User: The target is a response regulator from the Rhizobium/Agrobacterium group.

Target sequence: MTEKPLHVLVAEKQALIAIEIEVVLTEVAGGKITVCLPRDMPLRLSETRYDVVLIDATIMPEQNRTRFDLIRSHDAGVVFLTSFDEVPGFNQPEPGFALLTKPFDEQRLLAAVFEAAANRDPMGTGSETKIKGNGADQGPNR

Starting minibinder sequence: NVDDLADTMEEITDELIGAIAEWRRTLGPEEAADEGRKNARHVRVYMKKHYPDFNQAEFDAAIQ

Predicted starting complex, target first:
């Protein structure tokens, strides 16, 4: 019951890759998956909230940075799909950043998605500020 | 829609066959077979979900 379905946007033009991502995330995480072409990603981000966006990395560091910043401005984590063990423009950990090397297996896909989602809000790792009675942080009905 | 199903299945089948051929050249035959089986499973799940009239036996025969 503590597992919530992730809402994931897959900005991918290759049908087999998009199919794989949708099927794996649906089966394992019960996720809500939306697929779009990369050019449509800004519109999709403006229409609804996502937890994670998957998108291909490019060879251009500034392009990757611009896309990352856009996605992060909508409070979603980013998984960059790449054929190498790096993403141009990213040399160190950043909130909401993950990379996934192609070809990938199911475990690596899930790990990258959960990493990107979990690390979105570096300031969200502190205590909750909701109105809470005694024992609220111990769970709603422990 | 029957026409959308047939067109989609033909296109995905052709893409998968082509991908397997490319993987045989780039990854070698064992890894290509593993990728082919993985992708075929994903296609079956996807097609059953989105196309109730999907004919799995026809798909399986086409990608053999």
């Amino acid at each position: 019951m503590t597992e919530k379905p992730l809402h994931v946007l897959v900005a991918e033009k290759q049908a087999l890759i998009a199919i794989e991502i949708e099927v794996v995330l649906t089966e394992v995480a019960g996720g809500k998956i939306t697929v779009c072409l990369p050019r449509d990603m800004p519109l999709r981000l403006s229409e609804t909230r996502y937890d994670v966006v998957l998108i291909d990395a490019t060879i251009m560091p500034e392009q990757n940075r611009t896309r990352f910043d856009l996605i992060r401005s909508h409070d979603a984590g980013v998984v960059f799909l790449t054929s190498f063990d790096e993403v141009p423009g990213f040399n160190q950990p950043e909130p909401g950043f993950a990379l996934l090397t192609k070809p990938f297996d199911e475990q690596r896909l899930l790990a990258a998605v959960f990493e990107a989602a979990a690390n979105r809000d570096p300031m969200g790792t502190g205590s909750e500020t909701k109105i809470k009675g005694n024992g609220a942080d111990q769970g709603p009905n422990r | 829609n029957v026409d959308d199903l047939a067109d989609t299945m033909e296109e995905i089948t052709d893409e998968l066959i082509g991908a397997i051929a490319e993987w045989r050249r780039t990854l070698g035959p064992e890894e290509a077979a593993d990728e082919g089986r993985k992708n075929a499973r994903h296609v079956r799940v996807y097609m059953k979900k989105h196309y109730p009239d999907f004919n799995q036996a026809e798909f399986d025969a086409a990608i053999q």

Reply: Every structure and effect on binding here is a computed prediction, not a measurement.

User: True or false: the binder edits K38N and H50R together would cost some binding.

Reply: True, a large loss is predicted. On the binder's second helix, His50 hydrogen-bonds to target Glu22, while Lys38 has no steady partner. The mutant cannot be placed reliably on the target. Losing the histidine's bond may be responsible, but the two edits are not separated.

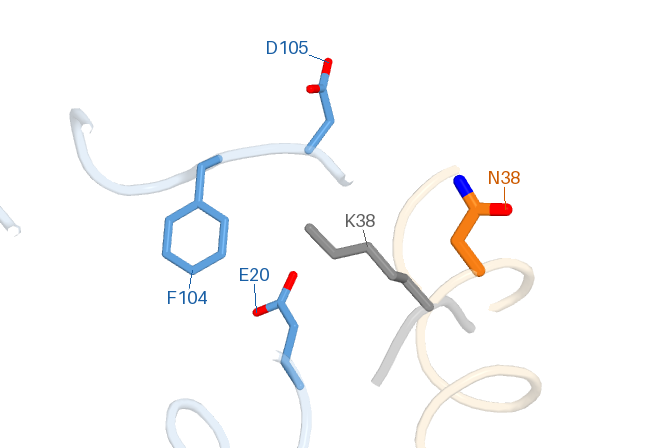
K38N overlaid on the earlier pose near target Glu20, Phe104 and Asp105, with the old side chain gray, the new one orange and target residues blue. Only one of the repeated predictions is pictured each time, with dashes for its possible hydrogen bonds; the text follows the consensus of the predictions, so the two can differ.

User: Should I expect R41A to boost binding?

Reply: No, expect a steep decline. Binder Arg41, on the second helix, forms salt bridges with target Glu27 and Glu106. Alanine has neither the charge nor the reach, which probably explains why no convincing complex emerges.

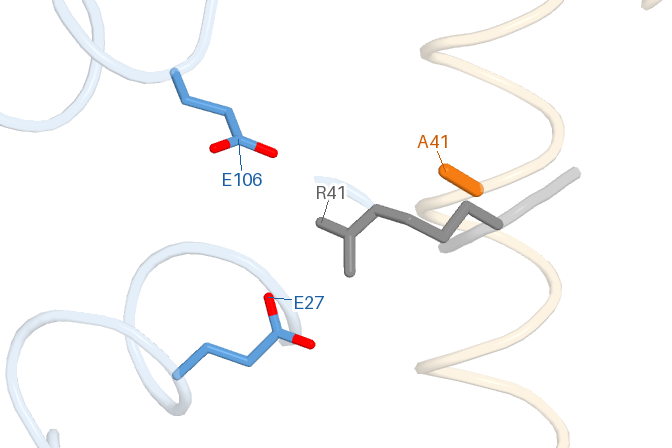
R41A overlaid on the earlier pose, with target Glu27 and Glu106.

User: How should E15M with H50N rank against the starting design?

Reply: Far below it in predicted binding. Binder Glu15, on the first helix, rests against target Leu16, and binder His50 bonds to target Glu22. With both replaced, the binding position is uncertain. His50 is again a suspect, though again it changes alongside another residue.

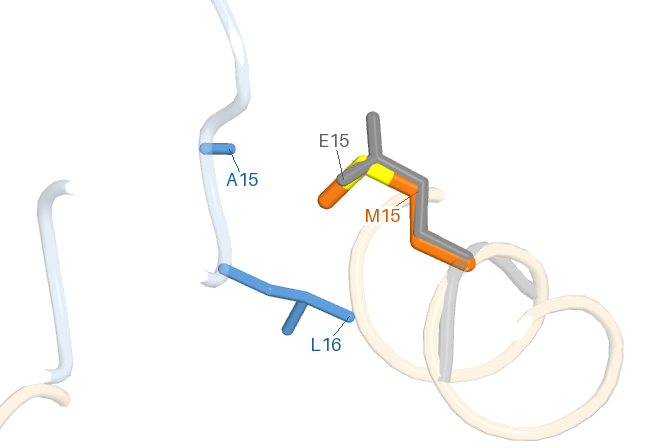
E15M overlaid on the earlier pose, with target Ala15 and Leu16.

User: Is I12L predicted to be an improvement?

Reply: Yes, it is, and this mutant becomes the current lead. At binder position 12, on the first helix, both isoleucine and leucine lie against target Ile19. Since the partner is unchanged, the gain may come from shape: leucine branches farther from the backbone and generally suits helices better.

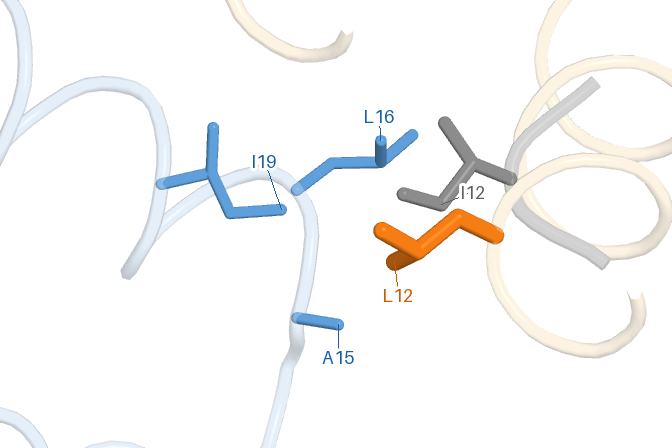
I12L with target Ala15, Leu16 and Ile19.

User: Would adding L16S make a stronger or a weaker candidate?

Reply: Much weaker, according to the prediction. In the current lead, binder Leu16 on the first helix only grazes the target's own Leu16, yet with serine there is no dependable placement. A small polar residue may weaken the hydrophobic patch or the binder's own core.

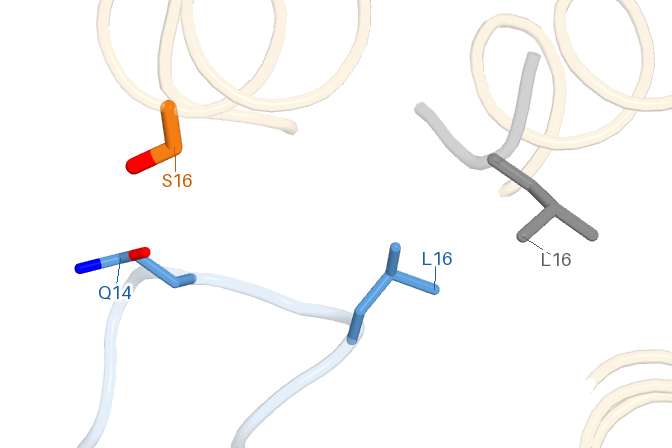
L16S overlaid on the earlier pose, with target Gln14 and Leu16.

User: True or false: R41M would cost the current lead some binding.

Reply: True, predicted binding falls sharply. Binder Arg41 pairs with target Glu27, whereas methionine finds no lasting contact. Binder Lys38 gains a salt bridge to target Glu20, but binder Lys49 loses its bridge to target Glu22. Length without positive charge appears insufficient at position 41.

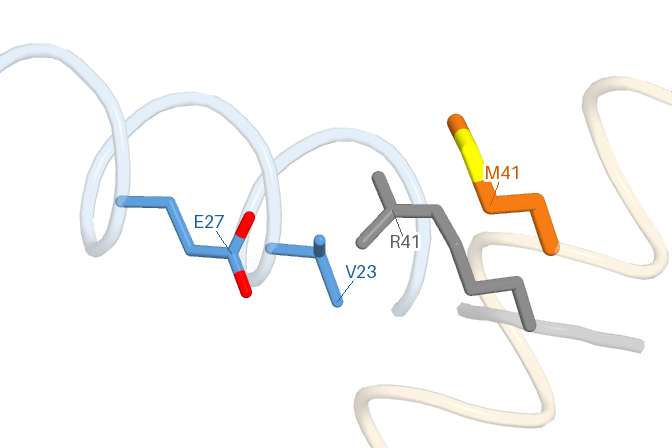
R41M with target Val23 and Glu27.

User: Should I expect a boost from R41A with V45F?

Reply: No, expect a large decline. The binder gives up Arg41's bridge to target Glu27, and a bulky ring replaces Val45 where the second helix meets target Val23. No clear binding position remains. R41A was already damaging in the starting design, so this says little about phenylalanine.

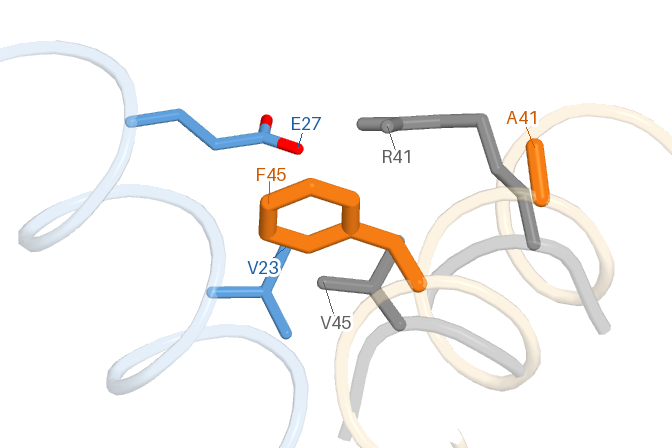
V45F and R41A overlaid on the earlier pose, with target Val23 and Glu27.

User: Where should D34R rank against the current lead?

Reply: Below it in predicted binding. The edit reverses a charge on the binder's second helix, but neither aspartate nor arginine touches the target consistently. The contacts do not explain the decline.

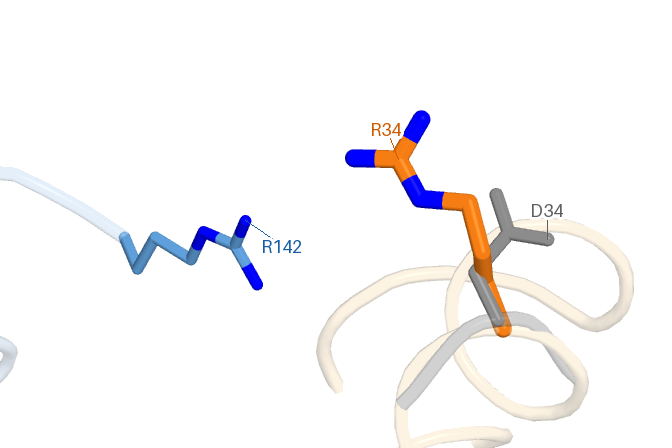
D34R with target Arg142.

User: Is H42R with Y46V predicted to improve on the current lead?

Reply: No, it is a large step backward. On the binder's second helix, His42 lies against target Glu20 and Val23, and binder Tyr46 covers target Ile19 and Glu22. The mutant has no trustworthy placement. The rings plausibly supply broad surfaces that flexible arginine and short valine cannot match, though either edit could dominate.

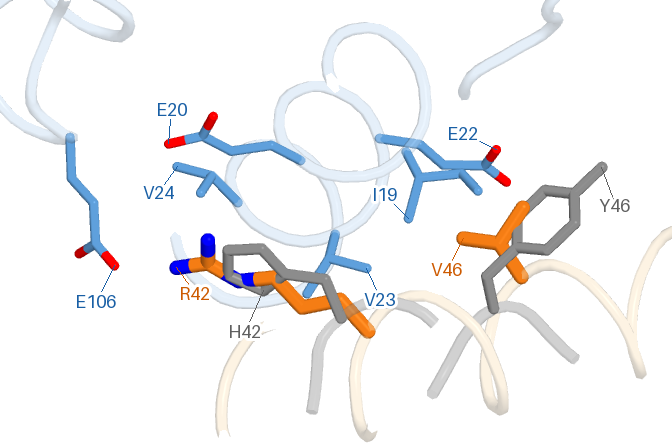
H42R and Y46V with target Ile19, Glu20, Glu22, Val23, Val24 and Glu106.

User: Would A6P with H42F be a stronger or a weaker candidate?

Reply: Far weaker, as modelled. Binder position 6, in a loop, has no stable target contact before or after. Binder Phe42 keeps histidine's contacts with target Glu20 and Val23 and adds Val24, but the binder shifts. A nonpolar ring may suit the glutamate poorly, or proline may constrain the loop.

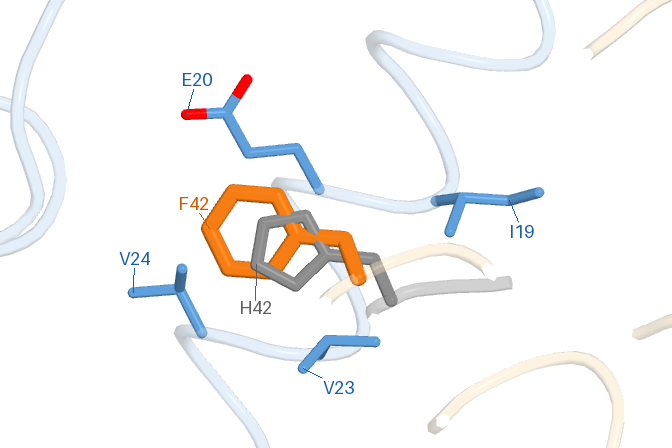
H42F with target Ile19, Glu20, Val23 and Val24.

User: True or false: L12V with V45K would sacrifice some binding.

Reply: True, and the expected loss is large. Binder Leu12 and Val45 meet target Ile19 and Val23, respectively, and the mutant's position is unresolved. Valine may be too short at 12, and lysine's charge may be unwelcome against a hydrophobic partner.

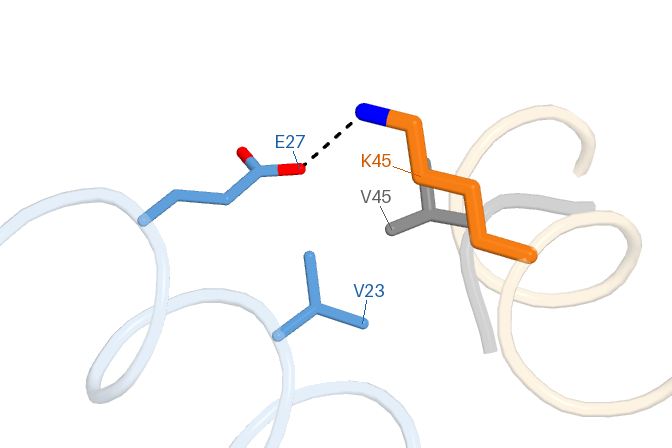
V45K with target Val23 and Glu27.

User: Is L12K with R41V likely to boost binding?

Reply: No, expect a severe drop. Binder Leu12's hydrophobic contact with target Ile19 and binder Arg41's bridge to target Glu27 give way to an uncertain complex. The pair adds charge at a nonpolar site and removes it beside an acidic one, so both edits could hurt.

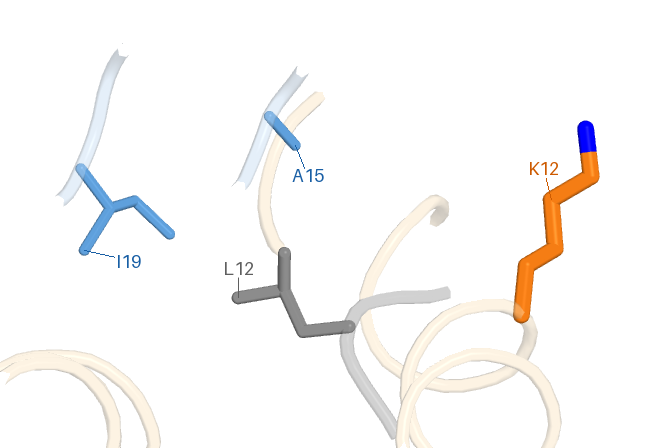
L12K overlaid on the earlier pose, with target Ala15 and Ile19.

User: How does L12F with V43M rank against the current lead?

Reply: Far below it in the predictions. Binder Phe12 retains leucine's contact with target Ile19 and adds Ala15. On the second helix, binder Val43 only brushes target Leu16 and Ile19, while Met43 settles against Ile19. The added contacts do not explain the loss, though two larger side chains might crowd that spot.

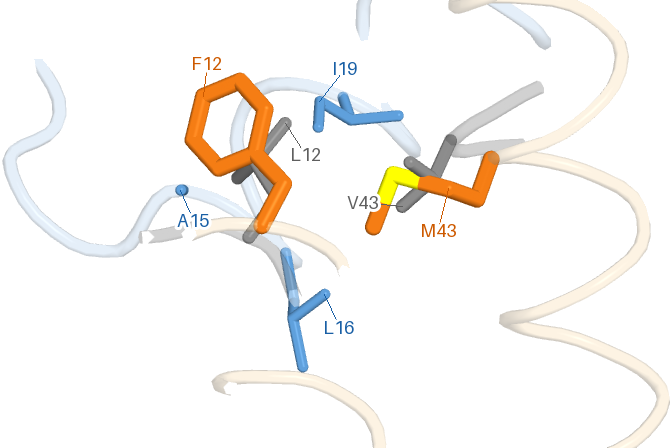
L12F and V43M with target Ala15, Leu16 and Ile19.

User: Is L12P with E15L predicted to be an improvement?

Reply: No, a major setback. Binder Leu12 sits against target Ile19, and binder Glu15 lightly touches target Ala15 and Leu16. The mutant yields no credible arrangement with the target. Proline may disrupt the first helix, although its effect is not isolated.

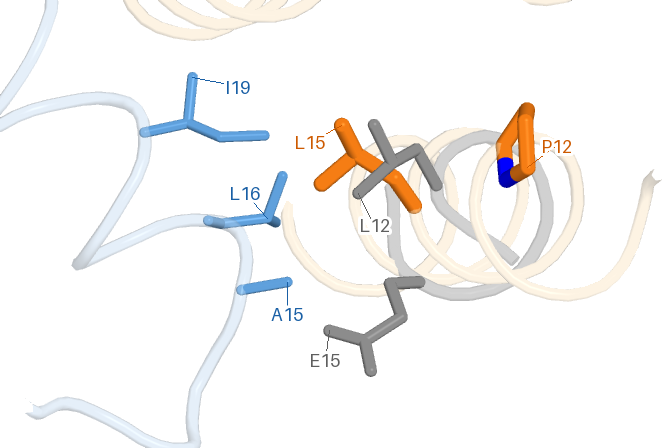
E15L and L12P overlaid on the earlier pose, with target Ala15, Leu16 and Ile19.

User: Would D7F with D34R be stronger or weaker?

Reply: Stronger, the prediction suggests, and both edits enter the current lead. In the binder's opening loop, Asp7 has no steady partner, but Phe7 nestles against target Lys13, Ala15, Ala18 and Leu37. Binder Ala6 now meets target Cys36 and Leu37, and binder Asp4 gains a backbone hydrogen bond with target Arg44.

Binder Arg34 still makes no lasting contact. Since D34R alone was unfavorable, D7F probably drives the gain by anchoring the loop on a largely nonpolar patch.

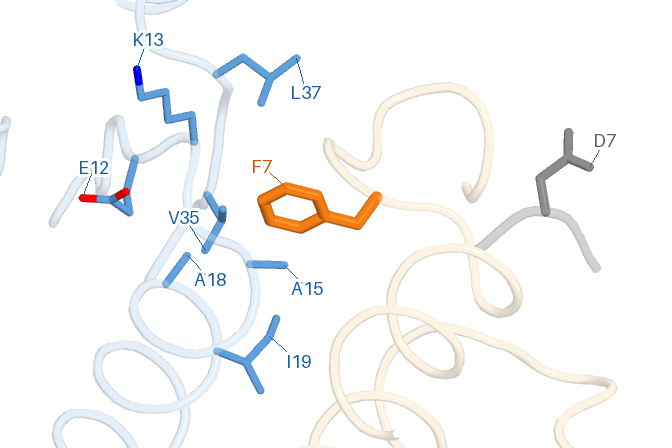
D7F with the old binder overlaid on the new pose, near target Lys13, Ala15, Ala18 and Leu37.

User: True or false: G36A would cost some binding.

Reply: False; predicted binding is about the same, and the current lead stays. Neither glycine nor alanine at this second-helix position engages the target steadily, so the extra methyl group seems to matter little.

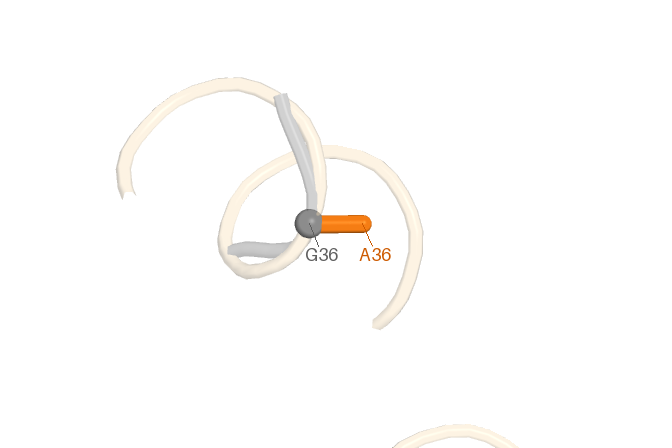
G36A, with no target residue close enough to draw.

User: Which design is best overall?

Reply: The mutant carrying D7F, I12L and D34R. It has a confidently modelled interface and is predicted to bind far better than the start.

Its sequence: NVDDLAFTMEELTDELIGAIAEWRRTLGPEEAAREGRKNARHVRVYMKKHYPDFNQAEFDAAIQ

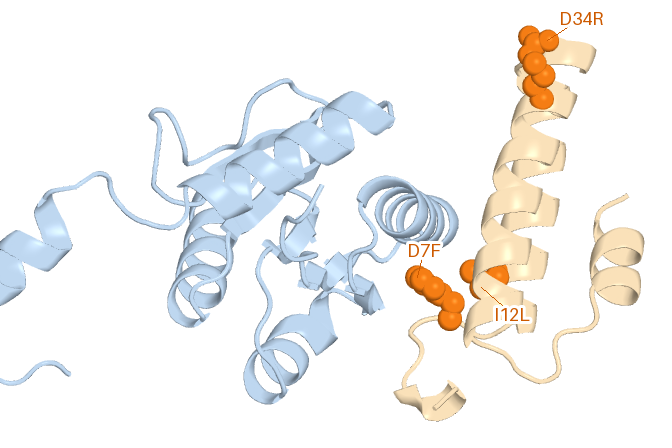
The final complex, with the target pale blue, the binder pale orange and the side chains changed by D7F, I12L and D34R as orange spheres.

User: What does this target want from a binder?

Reply: The predictions favor a closely fitted hydrophobic center with polar partners for the surrounding glutamates. Binder Leu12, Val43 and Tyr46 gather around target Ile19, binder His42 and Val45 cover target Val23, and the two Leu16 residues meet. An aromatic ring at binder position 7 extends the interface toward target Ala18 and Leu37.

A long, positive side chain at binder position 41 appears important for target Glu27, while binder Lys49 and His50 offer target Glu22 a salt bridge and a hydrogen bond. Binder Arg34 has no demonstrated benefit.

The predictions argue against neutralizing binder Arg41 or making binder Leu16 small and polar. More tentatively, because the evidence comes from paired edits, they favor keeping leucine at 12 over smaller, bulkier, charged or helix-breaking residues, and leaving binder His42, Val45, Tyr46 and His50 intact.